Designing a minibinder against an ArsR-type helix-turn-helix protein

The binder covers a surface of helix, strand and connecting loops on an HTH arsR-type domain-containing protein from Hyphomicrobiales. This surface is largely polar, rich in arginine, glutamine and serine, with a few nonpolar side chains among them.

Target sequence: MKPKKLTDNAEAAASLLTLMGNEKRLMIMSHLLDTEMSVGAIAEKVSLSQSALSQHLARLRNEELVETRRDRQMIYYTCKSEAVRKLLGTLEGIFEDA

Starting binder, 83 residues: SLSMEELYERVMDAARRGDDAEFERAMDALEALVEASSPEELVAFMEKHNLGVEPNRNPYVVAMFFDALASKGYENYPLPAQQ

Backbone model:
């Protein structure tokens, strides 16, 4: 699908913003862009218990914003979403100091 | 037709032995059963085994259960305090 205008994609845009509208999920996604990390590593970076983190990751994975890779007994997370990349880049620009 | 308990025990045994092939086979079987289970059954199992209560020794197993709950609409399901 190649939407032409935001008005044609308002529902999808609102859904993405709703999902990303959480401080911890923003931090999680910023760490996972172009990076692959285990649950333990992410939890340390964002100061969450592993259970609280796993719930956030489950929401993100259910909405296909993160992917997993299994390697023997380990699970790794990463984000390859261009929508997330662009959104996070825009947010950084909005809050950037001059 | 192994039960969720039997599959979970098989996964944990494989993990303790470092048997990656058996771990993956048991995890695939457990995952299939978990995907077919009701949210209530999953929550009861997670509570029984403290899969969301203490520091996770098996993050992969815990992630699988939370993924299943999320896919069934229980993304913010309350669990015992994790502090």
């Amino acid at each position: 699908m190649k939407p032409k205008k935001l008005t044609d994609n308002a529902e999808a845009a609102a859904s993405l913003l709703t999902l990303m509208g959480n401080e911890k999920r923003l931090m999680i996604m910023s760490h996972l862009l172009d990076t692959e990390m285990s649950v333990g590593a992410i939890a340390e970076k964002v100061s969450l218990s592993q259970s609280a983190l796993s719930q956030h990751l489950a929401r993100l994975r259910n909405e296909e914003l993160v992917e997993t890779r299994r390697d023997r007994q380990m699970i790794y997370y990463t984000c390859k979403s261009e929508a997330v990349r662009k959104l996070l880049g825009t947010l950084e620009g909005i809050f950037e100091d001059a | 037709s192994l039960s969720m308990e039997e599959l979970y025990e098989r996964v944990m045994d494989a993990a303790r032995r470092g048997d990656d092939a058996e771990f993956e086979r048991a995890m695939d079987a457990l995952e299939a059963l978990v995907e077919a289970s009701s949210p209530e059954e999953l929550v009861a199992f997670m509570e029984k085994h403290n899969l969301g209560v203490e520091p996770n020794r098996n993050p992969y197993v815990v992630a699988m259960f939370f993924d299943a709950l999320a896919s069934k609409g229980y993304e913010n399901y309350p669990l015992p305090a994790q502090q």

All structures and outcomes here come from computation, and none from experiment. Each step makes two substitutions in the reference, the best binder so far, and they carry forward only if they improve on it.

Q: Step 1 is G18H/Q82Y. Binder loop residues Gly18 and Gln82 graze target Gln73 and Ser49, respectively. What do rings do here?

A: Predicted binding is weaker. Tyr82 rests against target Ser51 and binder Glu24 pairs with target Arg70, while His18 stays peripheral. These contacts do not explain the decline.

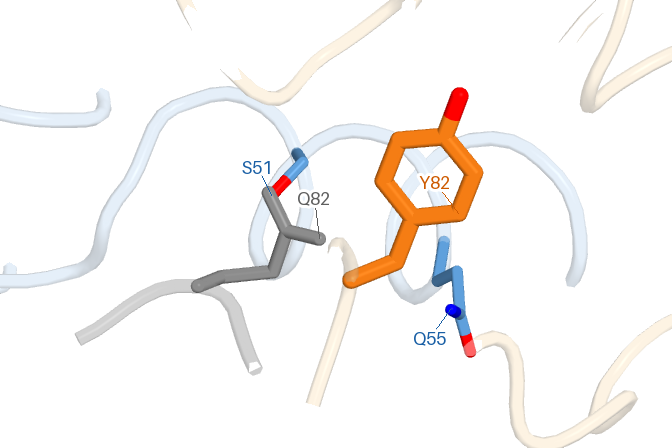
Q82Y near target Ser51 and Gln55, with the old binder laid onto the new pose, the old side chain gray, the new one orange and target residues blue. Only one of the repeated predictions is pictured each time, with dashes for its possible hydrogen bonds; the discussion ignores those that don't recur across predictions.

Q: Binder Phe66 lies against target Ser51, Ser54 and Gln55, and binder Glu75 forms a salt bridge with target Arg59. How does step 2, F66W/E75S, fare?

A: It is strongly disfavored by the calculation, which finds no reliable binding arrangement. Tryptophan may be too large for the site, and serine cannot supply the lost charge.

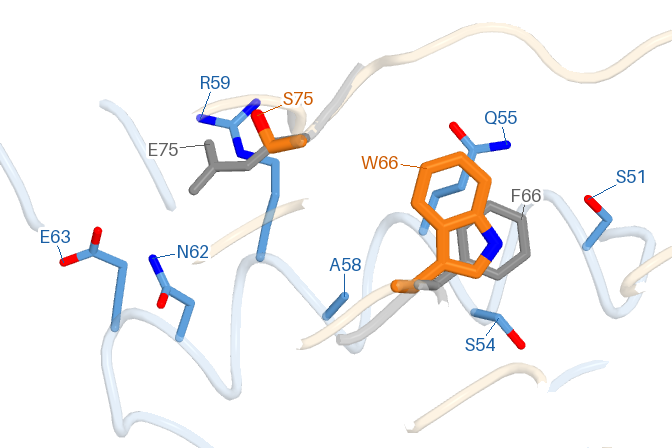
F66W/E75S with target Ser51, Ser54, Gln55 and Arg59.

Q: Step 3, E54Q/A70R, changes binder Glu54, which brushes target Ser51, and binder Ala70, which sits against target Ala58. What follows?

A: The variant is a far poorer predicted binder, with no dependable placement. A long, positive side chain could crowd the target helix and repel its arginines, though E54Q may contribute.

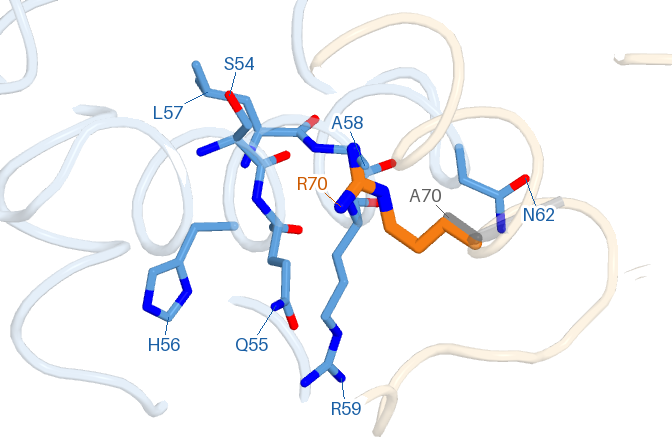
A70R laid onto the earlier design's pose, near target Ala58, Arg59 and Asn62.

Q: What comes of E31V/L79F in step 4, given that binder Glu31 pairs with target Arg70 and binder Leu79 skims target Gln55?

A: The pair is predicted to destabilize the complex. Val31 makes no lasting contact and Phe79 remains marginal. Target Arg59 trades its salt bridge with binder Glu75 for a hydrogen bond with binder Asn76. Lost charge pairing is a plausible cause.

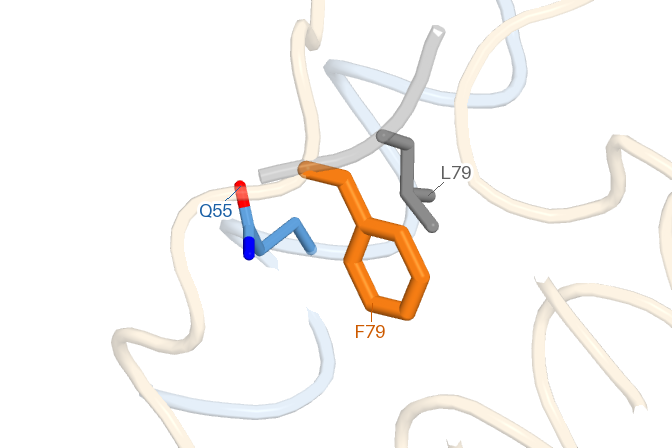
L79F beside target Gln55.

Q: Step 5 is E24D/A70P. Binder Glu24 only just reaches target Arg72, while binder Ala70, in helix 4, meets target Ala58. What is the effect?

A: Predicted binding is much weaker, and the binder's position becomes uncertain. Proline lacks the backbone NH used in helical hydrogen bonds and may distort helix 4, although its effect is not isolated.

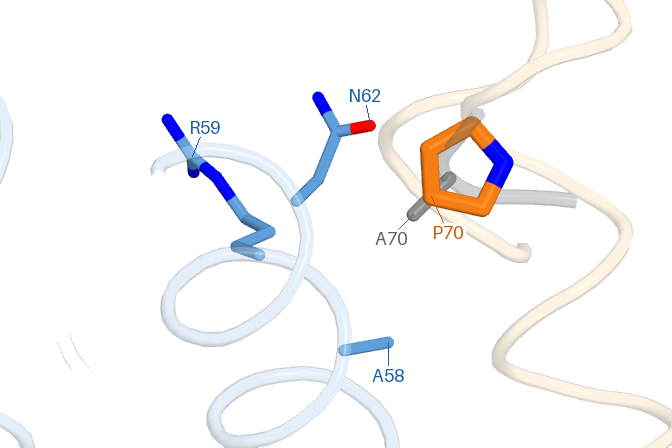
A70P with target Ala58, Arg59 and Asn62.

Q: In step 6, A15S/F66I replaces binder Ala15, at the fringe of target Gln73, and the ring covering target Ser51, Ser54 and Gln55. How does it compare?

A: It is far inferior by the score, and no trustworthy complex emerges. Branched isoleucine probably cannot reproduce the flat face that phenylalanine offers the target helix.

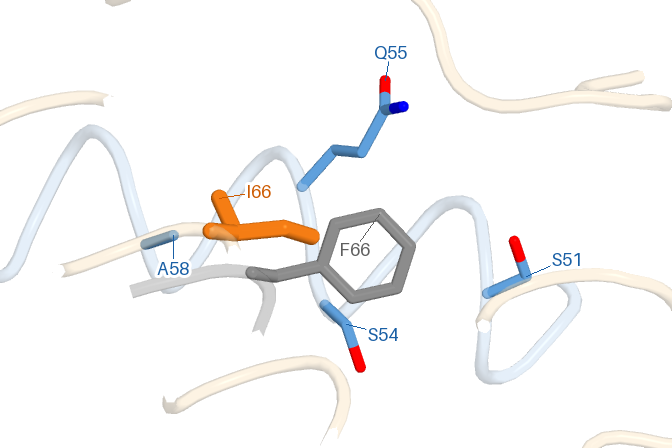
F66I with target Ser51, Ser54, Gln55 and Ala58.

Q: Step 7, E31K/F66Y, reverses the charge of a binder partner of target Arg70 and adds a hydroxyl to the ring over target Ser51, Ser54 and Gln55. What results?

A: This is a poorer predicted binder. Tyr66 keeps target Ser54 and Gln55 but loses Ser51, while target Arg70 loses its bonds to binder residue 31 and Tyr60. Charge repulsion and altered ring packing may both matter.

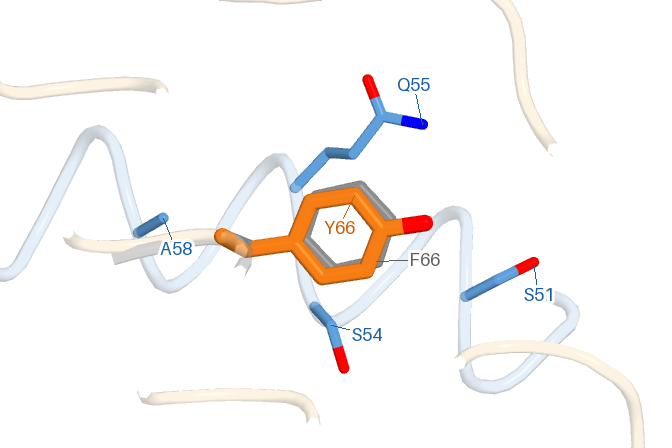
F66Y with target Ser51, Ser54, Gln55 and Ala58.

Q: Binder Tyr60 hydrogen-bonds to target Arg70 and leans on Arg70, Gln73 and Ile75, while binder Ala63 lightly meets target Ile75 and Tyr77. What does step 8, Y60A/A63F, do?

A: It is disfavored by the calculation. Ala60 forms a backbone hydrogen bond with target Gln73, and Phe63 reaches target Arg61, Thr68, Ile75 and Tyr77, but binder Asp20 loses its hydrogen bond to target Gln73. The new ring may touch more while fitting less comfortably.

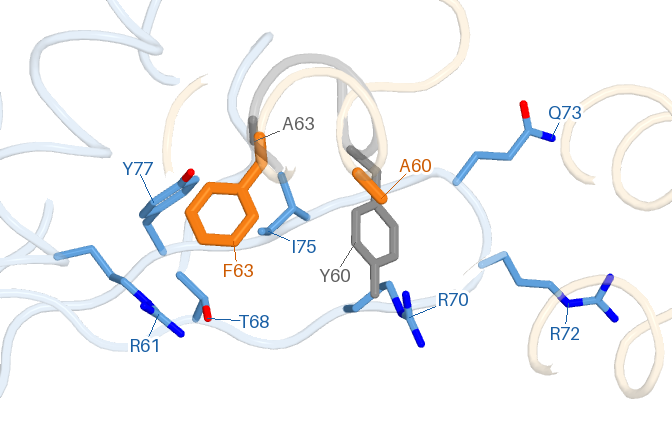
Y60A/A63F with target Arg61, Thr68, Arg70, Gln73, Ile75 and Tyr77.

Q: Step 9, E24D/E31S, shortens binder Glu24, near target Arg72, and binder Glu31, paired with target Arg70. Where does that lead?

A: Predicted binding is far weaker. Asp24 takes up a salt bridge with target Arg70, but Ser31 disengages, and binder Asp20 and Tyr60 lose hydrogen bonds. The replacement bridge apparently cannot make up for the disturbed network.

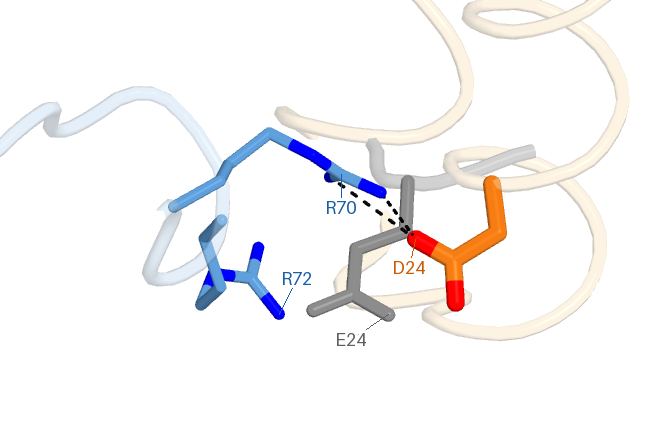
E24D with target Arg70 and Arg72.

Q: Binder Phe23 covers target Arg72 and Gln73, and binder Tyr60 engages target Arg70, Gln73 and Ile75. What happens with F23H/Y60M in step 10?

A: The design is inferior by the score. His23 retains only target Gln73. Met60 adds contact with target Met74 but lacks the hydrogen bond to Arg70. Either loss could be responsible.

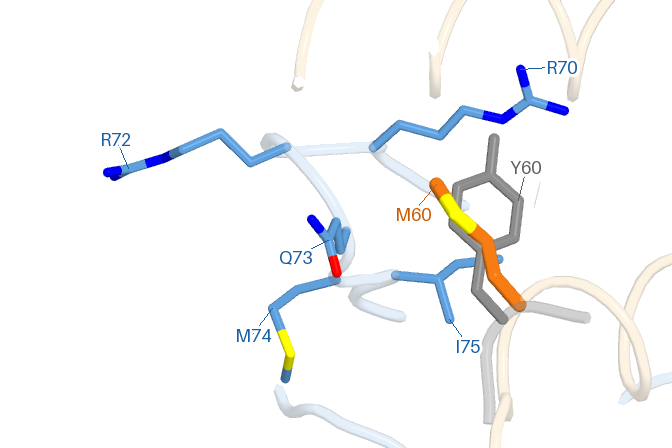
Y60M with target Arg70, Gln73, Met74 and Ile75.

Q: Step 11 applies E24M/Y60D to binder Glu24, at the edge of target Arg72, and binder Tyr60, bonded to target Arg70. How does the complex respond?

A: These substitutions are predicted to destabilize it greatly, leaving its geometry unresolved. Aspartate may be costly to bury near target Ile75, and methionine removes an acid from beside the arginines.

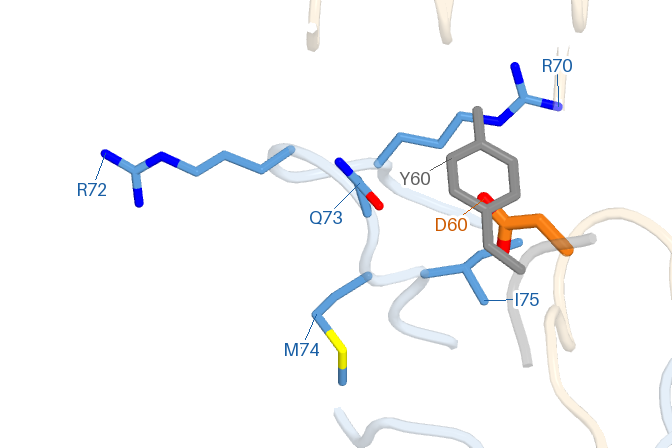
Y60D with target Arg70, Gln73 and Ile75.

Q: What about step 12, E31Q/E54P, where binder Glu31 bridges to target Arg70 and binder Glu54 grazes target Ser51?

A: It is heavily disfavored by the calculation, and the binder cannot be placed reliably. Glutamine keeps the size of glutamate without its charge, and proline may constrain the loop unhelpfully.

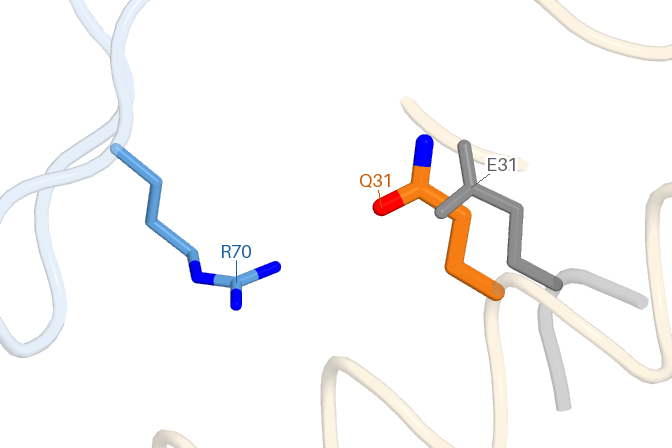
E31Q beside target Arg70.

Q: Step 13 is A63I/N76Q. Binder Ala63 has slight contact with target Ile75 and Tyr77, as binder Asn76 does with target Gln55 and Arg59. What does enlarging both do?

A: The result is a much poorer predicted binder with no settled arrangement. Light contact need not mean spare room, and isoleucine may crowd the target strand.

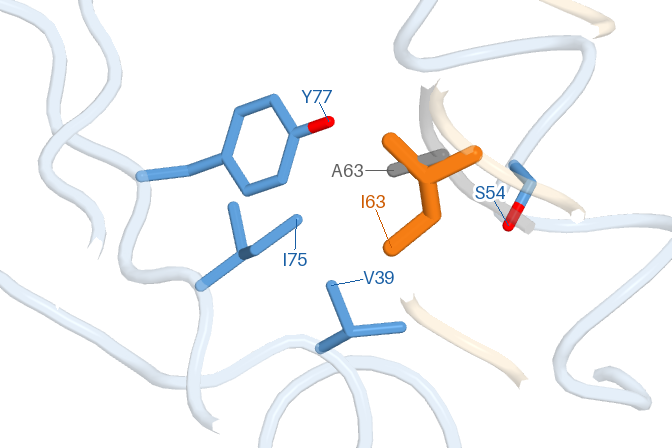
A63I with target Val39, Ser54, Ile75 and Tyr77.

Q: Step 14, A63I/E75T, repeats the substitution beside target Ile75 and Tyr77, now also replacing the acid paired with target Arg59. How does this combination do?

A: Predicted binding is again much weaker, without a credible pose. Suspicion falls on the shared isoleucine, consistent with phenylalanine at this position in step 8, but removing the acid could also hurt.

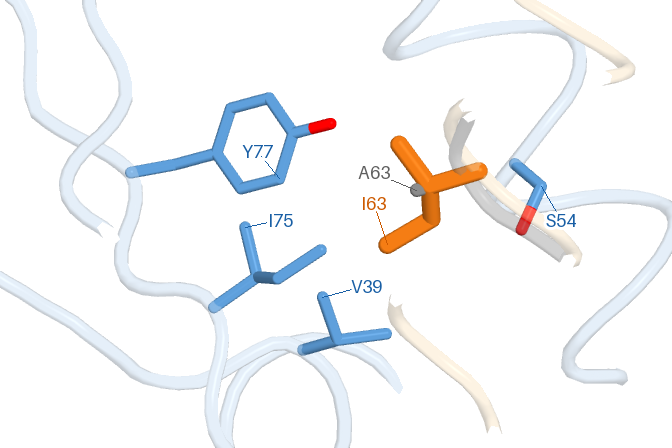
A63I among target Val39, Ser54, Ile75 and Tyr77.

Q: Step 15 is M27Y/Y60A. Binder Met27 has no consistent target contact, while binder Tyr60 engages target Arg70, Gln73 and Ile75. What is the outcome?

A: The pair is predicted to stabilize the complex, and this design becomes the reference. Tyr27 lies against target Arg70, which also gains a salt bridge from binder Glu24. Backbone hydrogen bonds join binder Ala60 to target Gln73 and binder Gly52 to target Ser51, though binder Asp20 loses its bond to Gln73.

Alanine may allow a closer approach while Tyr27 takes over ring packing against the arginine. The same new bonds appear in step 8, so the value of Y60A seems to depend on the accompanying substitution.

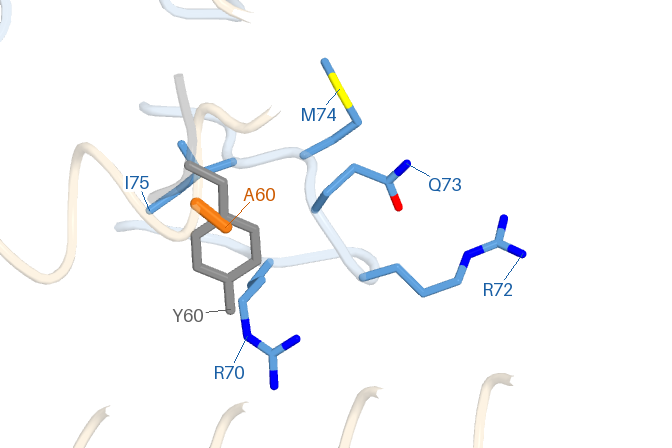
Y60A with target Arg70, Gln73 and Ile75.

Q: Step 16 adds N58S/N76D to this new reference. Binder loop residues Asn58 and Asn76 skim target Gln73 and Gln55, respectively. What changes?

A: Predicted binding is stronger, and both substitutions join the reference. Ser58 stays marginal and Asp76 makes no persistent contact. However, binder Ala70 now meets target Asn62, binder Leu79 meets target Ala52, and binder Glu75 gains a backbone hydrogen bond to target Gln55. The benefit may be indirect, through loop shape or added negative charge.

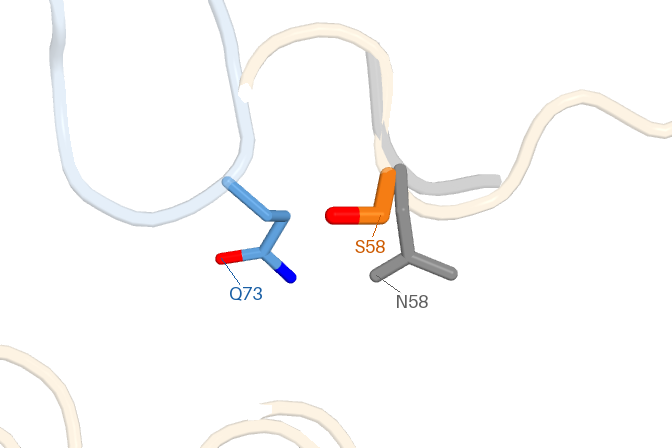
N58S beside target Gln73.

Q: Binder Glu54 now hydrogen-bonds to target Gln50, and binder Ala60 nestles against target Arg70 and Gln73. What does E54P/A60R bring in step 17?

A: It is far inferior by the score. Pro54 touches target Gln50 without the hydrogen bond. Arg60 keeps the backbone bond and extends to target Arg72, Met74 and Ile75, but sits close to target Arg70, which loses its bridge to binder Glu24. Repulsion and lost polar bonds probably outweigh the extra packing.

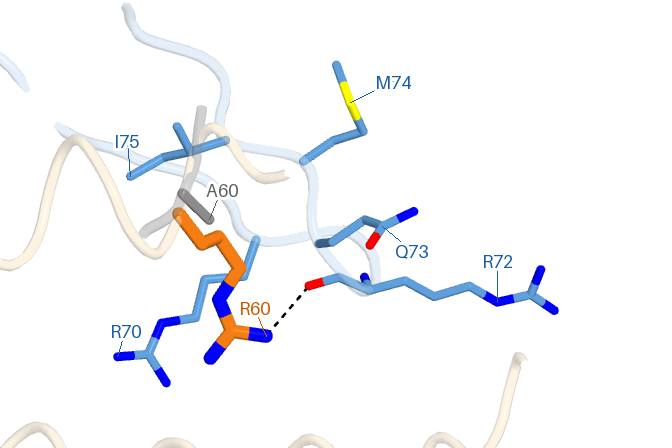
A60R with target Arg70, Arg72, Gln73, Met74 and Ile75.

Q: Step 18, E24M/S58N, replaces binder Glu24, paired with target Arg70, and binder Ser58, which brushes target Gln73. How does it fare?

A: The calculation strongly disfavors it. Met24 merely grazes target Arg72, and binder Pro59 and Ala60 lose packing against target Met74 and Arg70, respectively, although binder Asp76 gains a salt bridge to target Arg59. The missing acid is a likely cause, but reverting position 58 may share the blame.

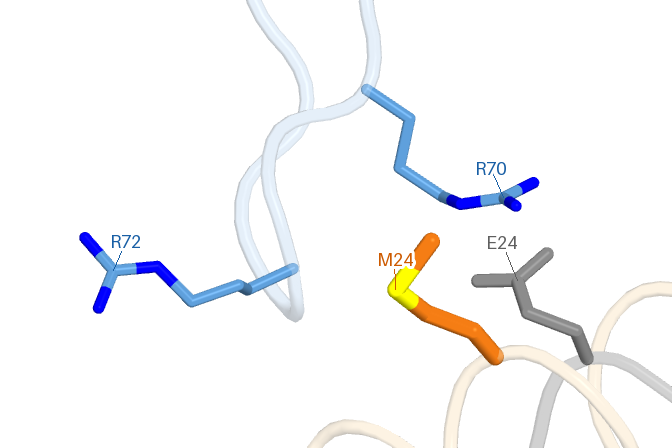
E24M with target Arg70 and Arg72.

The best design overall comes from step 16 and carries M27Y/N58S/Y60A/N76D. It is a far better predicted binder than the start, with a confidently modelled interface.

Final sequence: SLSMEELYERVMDAARRGDDAEFERAYDALEALVEASSPEELVAFMEKHNLGVEPNRSPAVVAMFFDALASKGYEDYPLPAQQ

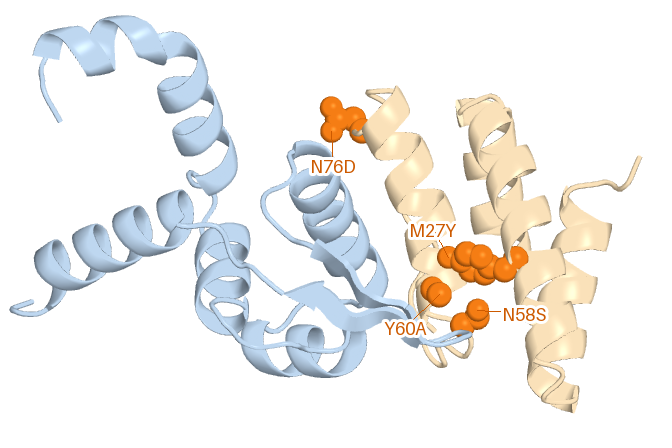
The whole final complex, with the target pale blue, the binder pale orange and side chains that differ from the start as orange spheres.

Because substitutions come in pairs, lessons about single positions are inferences. Above all, the predictions favor acids facing the target's arginines: binder Asp20, Glu24, Asp67 and Glu75 pair with target Arg72, Arg70, Arg61 and Arg59, respectively. Every variant replacing binder Glu31 is disfavored too, although its salt bridge is absent from the final interface.

They also favor aromatic rings at binder Phe23 and Tyr27, against target Arg72 and Arg70, and phenylalanine at binder position 66, over the target helix. Alanine suits binder positions 63 and 70, and also 60 when accompanied by Tyr27. In the binder's loops, Gly52, Glu54 and Asn56 supply hydrogen bonds to target Ser51 or Gln50, and Ser58 and Asp76 are favored together.

The predictions argue against bulk at binder position 63, proline at 54 or 70, positive charge at 31, 60 or 70, and removing an acid that pairs with a target arginine.